# Side-chain changes in a minibinder against a Cytophagales transposase

The target is a transposase from Cytophagales, possibly a single domain of it.

Target sequence: MLSMLEYIKTILQKVSFDKNLFDKELAKAIKMLIPKEVKQLKRWCYVQFGKMYRAVLNRRFARVRFT

Starting minibinder: SKEEQADIEMHRKVLKWIKDLLDDLKKAYPRKKRKYKQKRGLIPEDDDNDEDYDPDDDLLTAEQVADQIYQIQKSYKDLSQIYKDYQAYIKMLQ

In silico complex, binder last:
């Protein structure tokens, strides 16, 4: 079975066709993860969606603290 | 063990999330089908607040909306299967 983070990545890919769905589900995913996992998700999201959804990523990750 | 119980609880949270997402896709499907019909001229366009207006949908062509309808159906099918597999996995751990 995949890790929780890998399931979250899969879910985000499945909703990436719609900006509003992606935005909503990304917000939920961030709330479910510990700070270490959020940092990993952030890096992955910018690689995968940084051109397509830059504004969404910037907004959703702007308030995340890793300390 | 306590580690196994914590893992099961975390997976149940993921299941809840997938179920809520499946509900969201169910709601988006008729909304997108209505938008498709509007862009084809088959029904009147919405001009107001009652239809959960999404301004991004106005930027799409009818063909792009049809693709989103297809993607909703595909993602619903894929996520439903993931939900069933994950649910079965959690039951095996108990």
């Amino acid at each position: 079975m995949l890790s929780m983070l890998e399931y979250i990545k899969t879910i985000l890919q499945k909703v990436s066709f719609d900006k509003n769905l992606f935005d909503k589900e990304l917000a939920k995913a961030i709330k479910m993860l510990i700070p270490k996992e959020v940092k990993q998700l952030k890096r992955w999201c910018y690689v995968q969606f940084g051109k397509m959804y830059r504004a969404v990523l910037n907004r959703r990750f702007a308030r995340v603290r890793f300390t | 063990s306590k580690e196994e119980q914590a893992d099961i609880e975390m997976h149940r949270k993921v299941l809840k999330w997938i179920k809520d997402l499946l509900d969201d896709l169910k709601k988006a499907y008729p909304r997108k089908k209505r938008k498709y019909k509007q862009k084809r001229g088959l029904i009147p366009e919405d001009d107001d607040n009652d239809e959960d207006y999404d301004p991004d949908d106005d930027l799409l062509t009818a063909e792009q909306v049809a693709d989103q309808i297809y993607q909703i159906q595909k993602s619903y099918k894929d996520l439903s299967q993931i939900y069933k597999d994950y649910q079965a996995y959690i039951k095996m751990l108990q």

All structures here, and all judgments of whether a change strengthens, weakens or preserves binding, are computed rather than measured.

## 1. K74W

Following K74W, the binder is predicted to bind about as strongly as before. Its Lys74, on helix 3, sits near the target's similarly charged Lys14. Tryptophan removes that pairing but finds no lasting contact of its own, suggesting that the repulsion costs little. Lys74 stays.

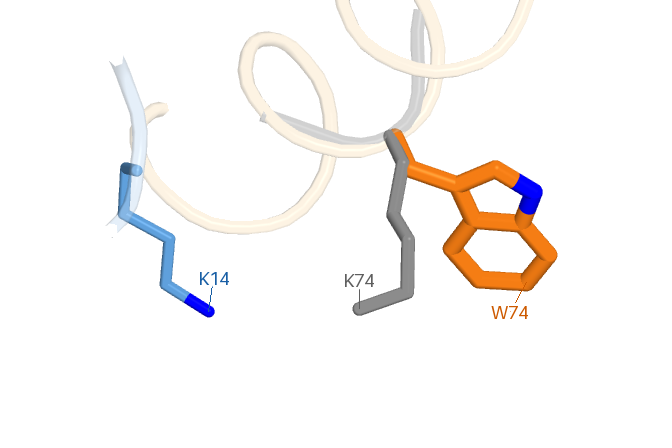
K74W beside target Lys14, with the old side chain gray, the new one orange and target residues blue. The close-ups each come from a single predicted structure, whose polar contacts are dashed; the discussion ignores those that don't recur across predictions.

## 2. M10K

The M10K mutant is a stronger predicted binder than the starting design and becomes the best design so far. On binder helix 1, Met10 rests against target Met4. Lysine keeps that contact and adds a salt bridge to target Glu37. The gain plausibly comes from pairing a long hydrocarbon stem with a charged tip.

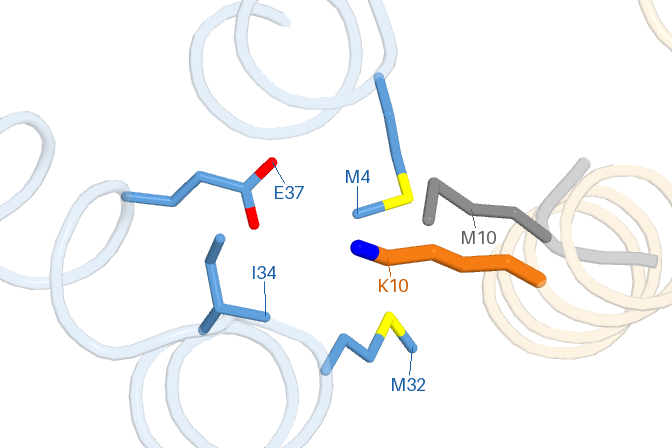
M10K with target Met4, Met32, Ile34 and Glu37.

## 3. K32N and S75Y

Once K32N and S75Y are made, the binder is expected to grip far more loosely, and both are dropped. Beforehand, its Lys32 pairs with target Asp18, while its Ser75 nestles against target Lys14 and hydrogen-bonds to that residue's backbone. The mutant cannot be placed reliably on the target. Tyrosine may be too bulky for the serine's site, but neither change is tested alone.

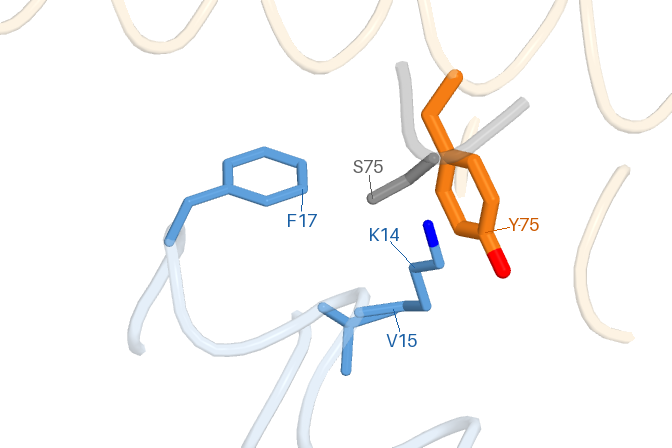
S75Y with target Lys14, Val15 and Phe17.

## 4. Q68V

Mutant Q68V is modelled as a compromised binder, so Gln68 stays. This helix 3 glutamine lies against target Phe17 and hydrogen-bonds to its backbone. Valine touches target Phe17 and Lys14 but has no polar group to make the bond. The binder also shifts, losing its links to target Asp18 and Asn20, which may add to the cost.

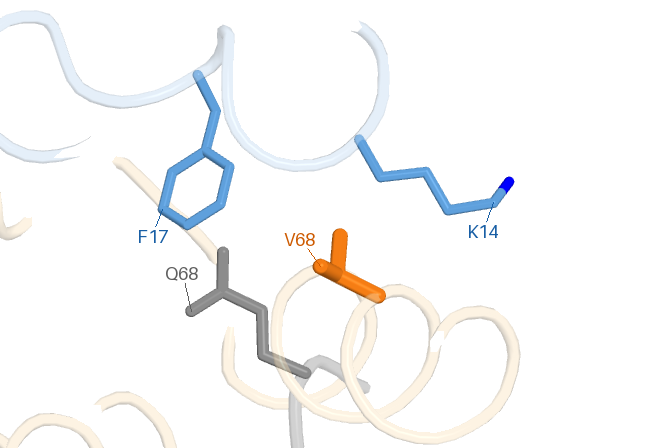
Q68V with target Lys14 and Phe17, the old binder superimposed on the new pose.

## 5. K10H

Following K10H, predicted binding is weaker, and the binder keeps Lys10. Histidine still touches target Met4 and gains a hydrogen bond to its backbone, but the salt bridge to target Glu37 disappears. A shorter, mostly neutral ring seems a poor substitute for lysine here.

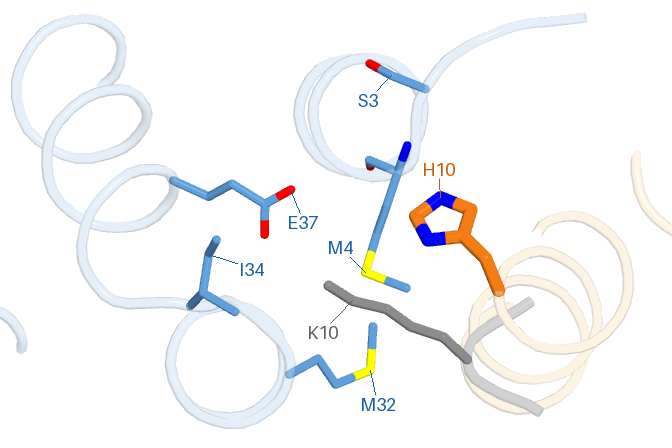
K10H with target Ser3, Met4 and Glu37.

## 6. K10Y and Q68Y

The K10Y and Q68Y mutant is computed to be a weaker binder than the best design so far and is set aside. Binder Tyr10 retains contact with target Met4 but not the bridge to Glu37. Binder Tyr68 still meets target Phe17, but hydrogen-bonds to the neighboring Asp18 instead, which loses its bridge to binder Lys32. Either change could be responsible.

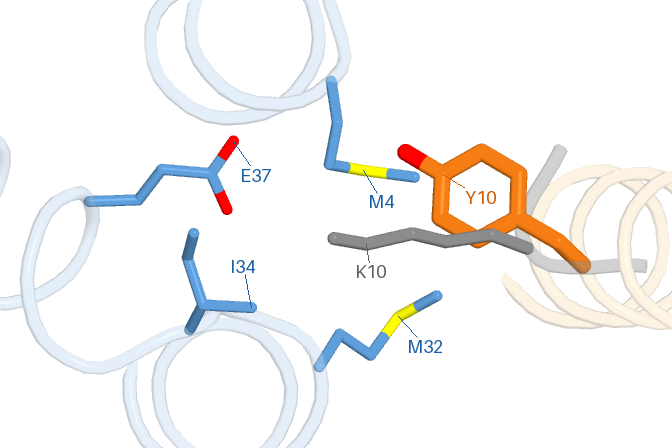
K10Y with target Met4, Met32, Ile34 and Glu37.

## 7. K32R

Once K32R is made, the binder is expected to grip about as tightly as the best design so far, and Lys32 stays on helix 1. Arginine gives up the salt bridge to target Asp18 and finds no stable partner. Binder Lys10 also loses target Glu37, and binder Gln68 its bond to the target Phe17 backbone. The contacts do not explain the tie, which cautions against calling any of these bonds essential.

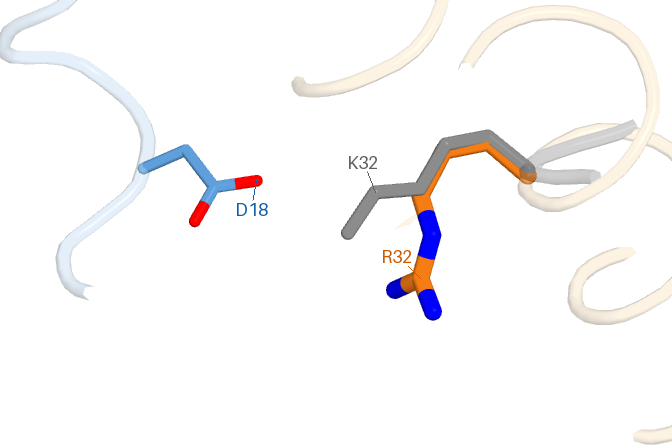
K32R beside target Asp18.

## 8. D78Q

Mutant D78Q behaves in the predictions much like the best design so far and is not adopted. On binder helix 3, Asp78 lies along target Lys14 and forms a salt bridge with it. Glutamine preserves the packing and offers a hydrogen bond, so a neutral polar partner appears sufficient.

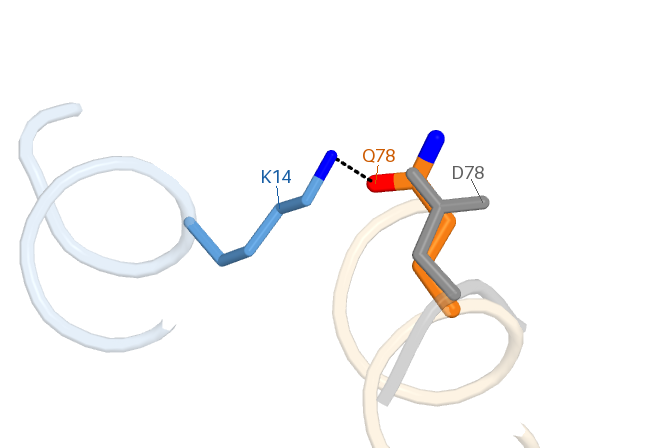
D78Q beside target Lys14.

## 9. I18L

Following I18L, modelled binding is about as strong as before. Both isomers reach from binder helix 1 to target Ile11, suggesting that this hydrophobic contact tolerates a different branching pattern. Ile18 is retained.

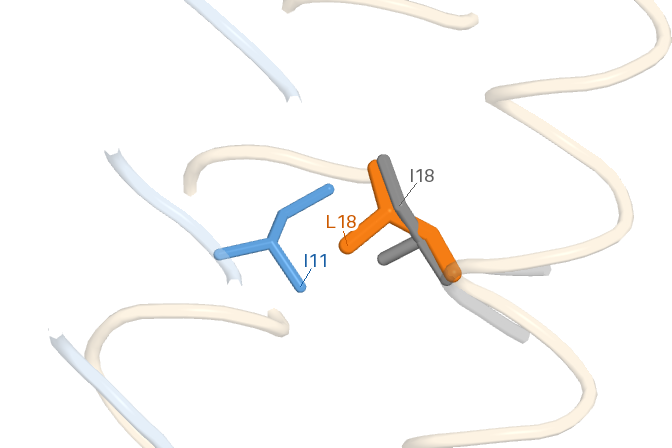
I18L beside target Ile11.

## 10. K10I and Q71I

The K10I and Q71I mutant is a far weaker predicted binder and is discarded. Binder Ile10 only grazes target Met4 and cannot pair with target Glu37. On helix 3, Ile71 meets target Phe17 as the glutamine did. A short, branched residue may lack the reach needed at position 10, although Q71I could contribute too.

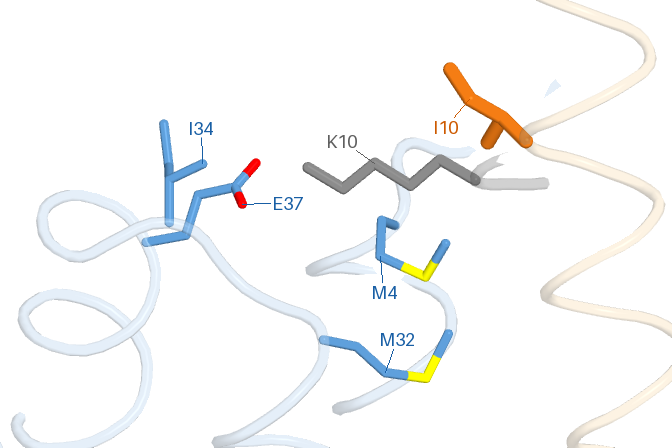
K10I with target Met4, Met32, Ile34 and Glu37.

## 11. I72V and Y86I

Once I72V and Y86I are made, the binder is expected to grip far more tightly, making this the best design so far. Both helix 3 positions keep their partners: Val72 touches target Phe17, and Ile86 touches target Tyr7.

The surroundings rearrange more. Binder His11 now packs against and hydrogen-bonds to target Tyr7, while binder Lys10 trades target Glu37 for the backbone of target Leu2. The binder's Ile18 and Ile82 lose touch with target Ile11 and Tyr7, respectively. Smaller side chains may let the helices settle better, but the credit belongs to the pair.

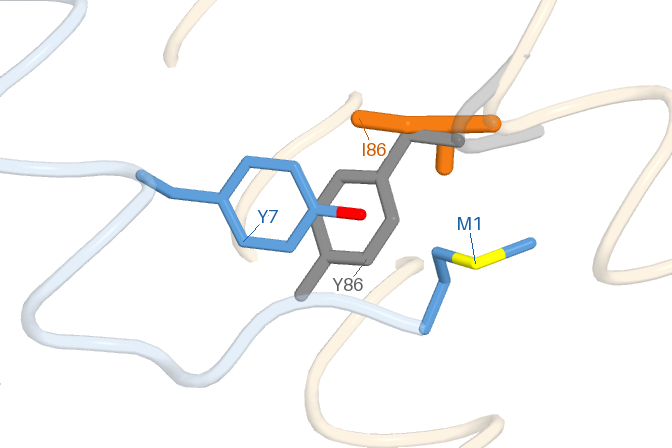
Y86I with target Met1 and Tyr7.

## 12. Q68M

Mutant Q68M is computed to be a poorer binder, so Gln68 remains. Methionine leans on target Asp18, abandoning both the packing and the backbone hydrogen bond at target Phe17. Binder Asp54 also loses its bond to target Asn20. As with valine, a nonpolar side chain seems less suited to this site than an amide.

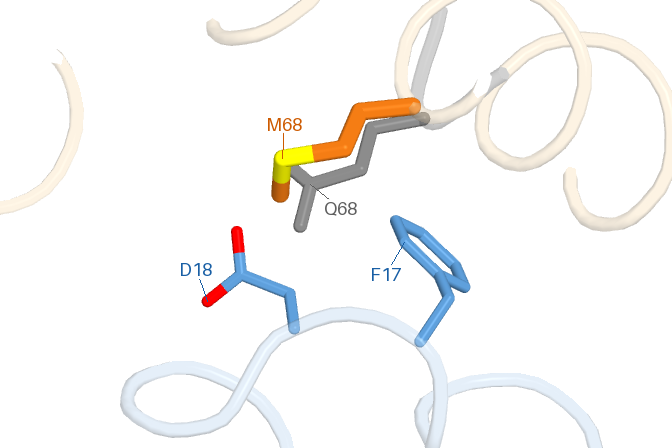
Q68M with target Phe17 and Asp18.

## 13. K10M, W17L and D57L

Following K10M, W17L and D57L, the binder is predicted to bind more strongly, and all three carry forward. The restored Met10 lies against target Ser3 and Met4, without lysine's bond to target Leu2. On helix 1, Trp17 spans target Ile8, Ile11, Glu25, Lys28, Ala29 and Met32 and hydrogen-bonds to Glu25, whereas leucine keeps only Ile11, Lys28 and Met32. Position 57, on binder helix 2, has no persistent target contact before or after.

The contacts offer no clear reason for the gain. Leucine might fit more comfortably at position 17, or the changes might act through the binder's own fold.

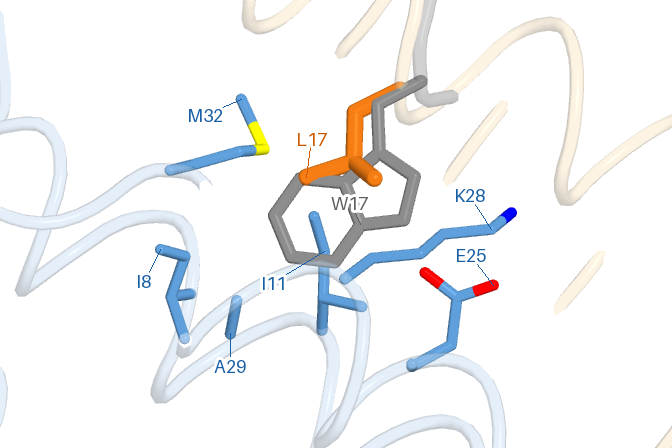
W17L with target Ile8, Ile11, Glu25, Lys28, Ala29 and Met32.

## 14. K32A and V72A

The K32A and V72A mutant is a weaker predicted binder than the best design so far and is not kept. Binder Ala32 cannot bridge to target Asp18, and Ala72 still touches target Phe17 but offers less surface. Binder Gln68 also stops packing against that residue, and binder Asp56 swaps target Lys19 for Asn20. Since K32R loses the Asp18 bridge harmlessly, thinner packing around Phe17 is a plausible, unproven cause.

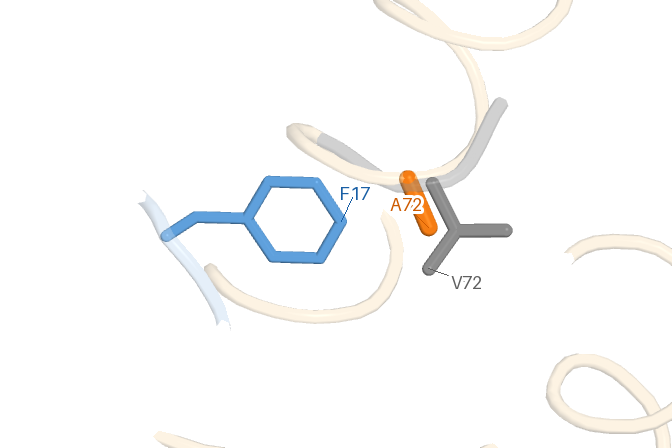
V72A beside target Phe17.

## 15. Q71V and L79Q

Once Q71V and L79Q are made, the expected grip is far looser, and neither is retained. In the best design so far, these helix 3 positions rest against target Phe17 and Lys14, respectively. No dependable bound arrangement emerges for the mutant. Glutamine may spoil the hydrophobic contact with the lysine's stem, and valine is less favorable in a helix, but these effects cannot be separated.

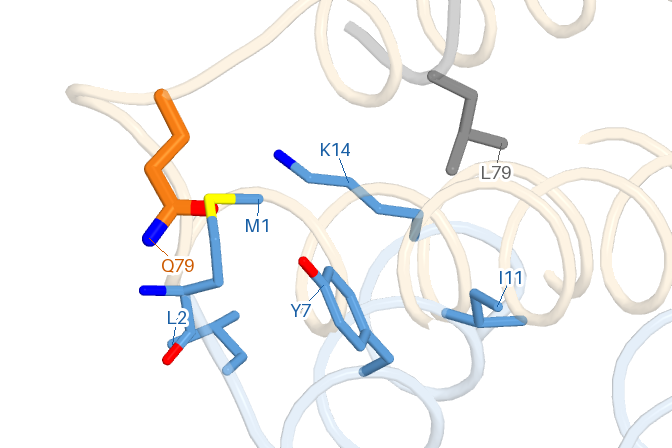
L79Q overlaid on the earlier design's pose, with target Met1, Leu2, Tyr7, Ile11 and Lys14.

## 16. L17Y, I18Y and I86Y

The mutant carrying L17Y, I18Y and I86Y is modelled as a severely compromised binder and is dropped. Beforehand, binder Leu17 contacts target Ile11, Lys28 and Met32, binder Ile18 just brushes target Ile11, and binder Ile86 meets target Tyr7. The mutant's placement is too uncertain to read contacts from. Three large rings may overcrowd the interface, though earlier designs accommodate Trp17 and Tyr86.

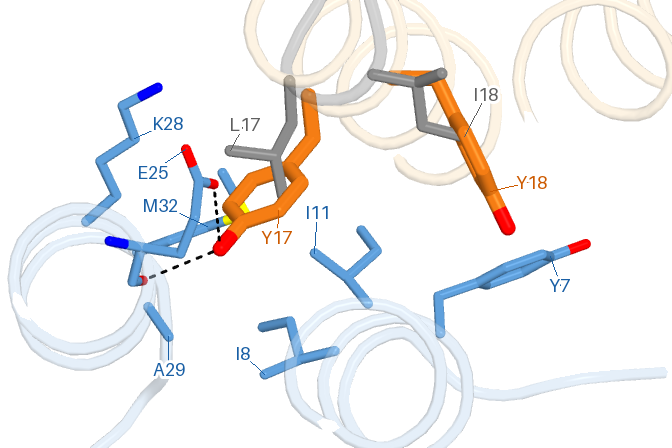
L17Y and I18Y with target residues including Tyr7, Ile11, Lys28 and Met32.

## What this target wants from a binder

The best design overall is mutant 13, which differs from the start by W17L, D57L, I72V and Y86I. It is predicted to bind far better than the start, with a confidently modelled interface.

Final sequence: SKEEQADIEMHRKVLKLIKDLLDDLKKAYPRKKRKYKQKRGLIPEDDDNDEDYDPDLDLLTAEQVADQIYQVQKSYKDLSQIYKDIQAYIKMLQ

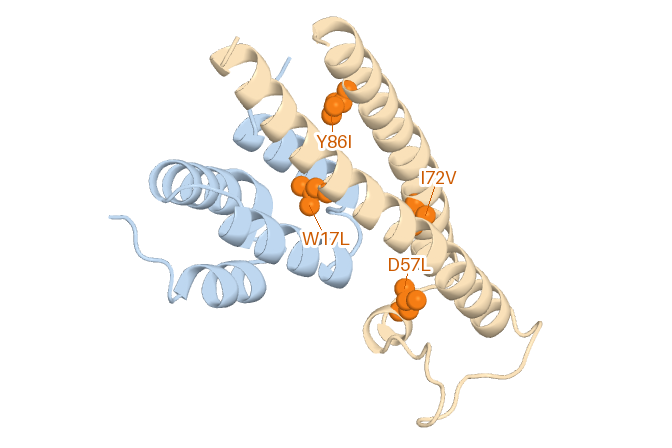
The final complex, with the target pale blue, the binder pale orange and side chains that differ from the start as orange spheres.

The predictions favor an interface carried by binder helices 1 and 3, with moderately sized aliphatic side chains at the hydrophobic patches. Binder Leu17 meets target Ile11 and Met32, Val72 meets target Phe17, and Ile86 joins His11 at target Tyr7. The support for these three aliphatic residues comes from combined changes. Facing target Met4, binder position 10 appears to suit a long, flexible chain: lysine wins the direct comparisons, while methionine serves in the final combination.

Around target Phe17 and Lys14, the predictions favor glutamine at binder position 68 and, less certainly, keeping Gln71, a small Ser75 and a hydrophobic Leu79. Binder position 78 accepts aspartate or glutamine. The binder's Lys32 and Asp56 pair with target Asp18 and Lys19, although the former bridge appears dispensable.

The predictions disfavor valine or methionine at binder position 68 and histidine at 10. Combined changes also argue against tyrosine at 17, 18, 75 and 86, isoleucine or tyrosine at 10, β-branched residues at 71, alanine at 72 and glutamine at 79.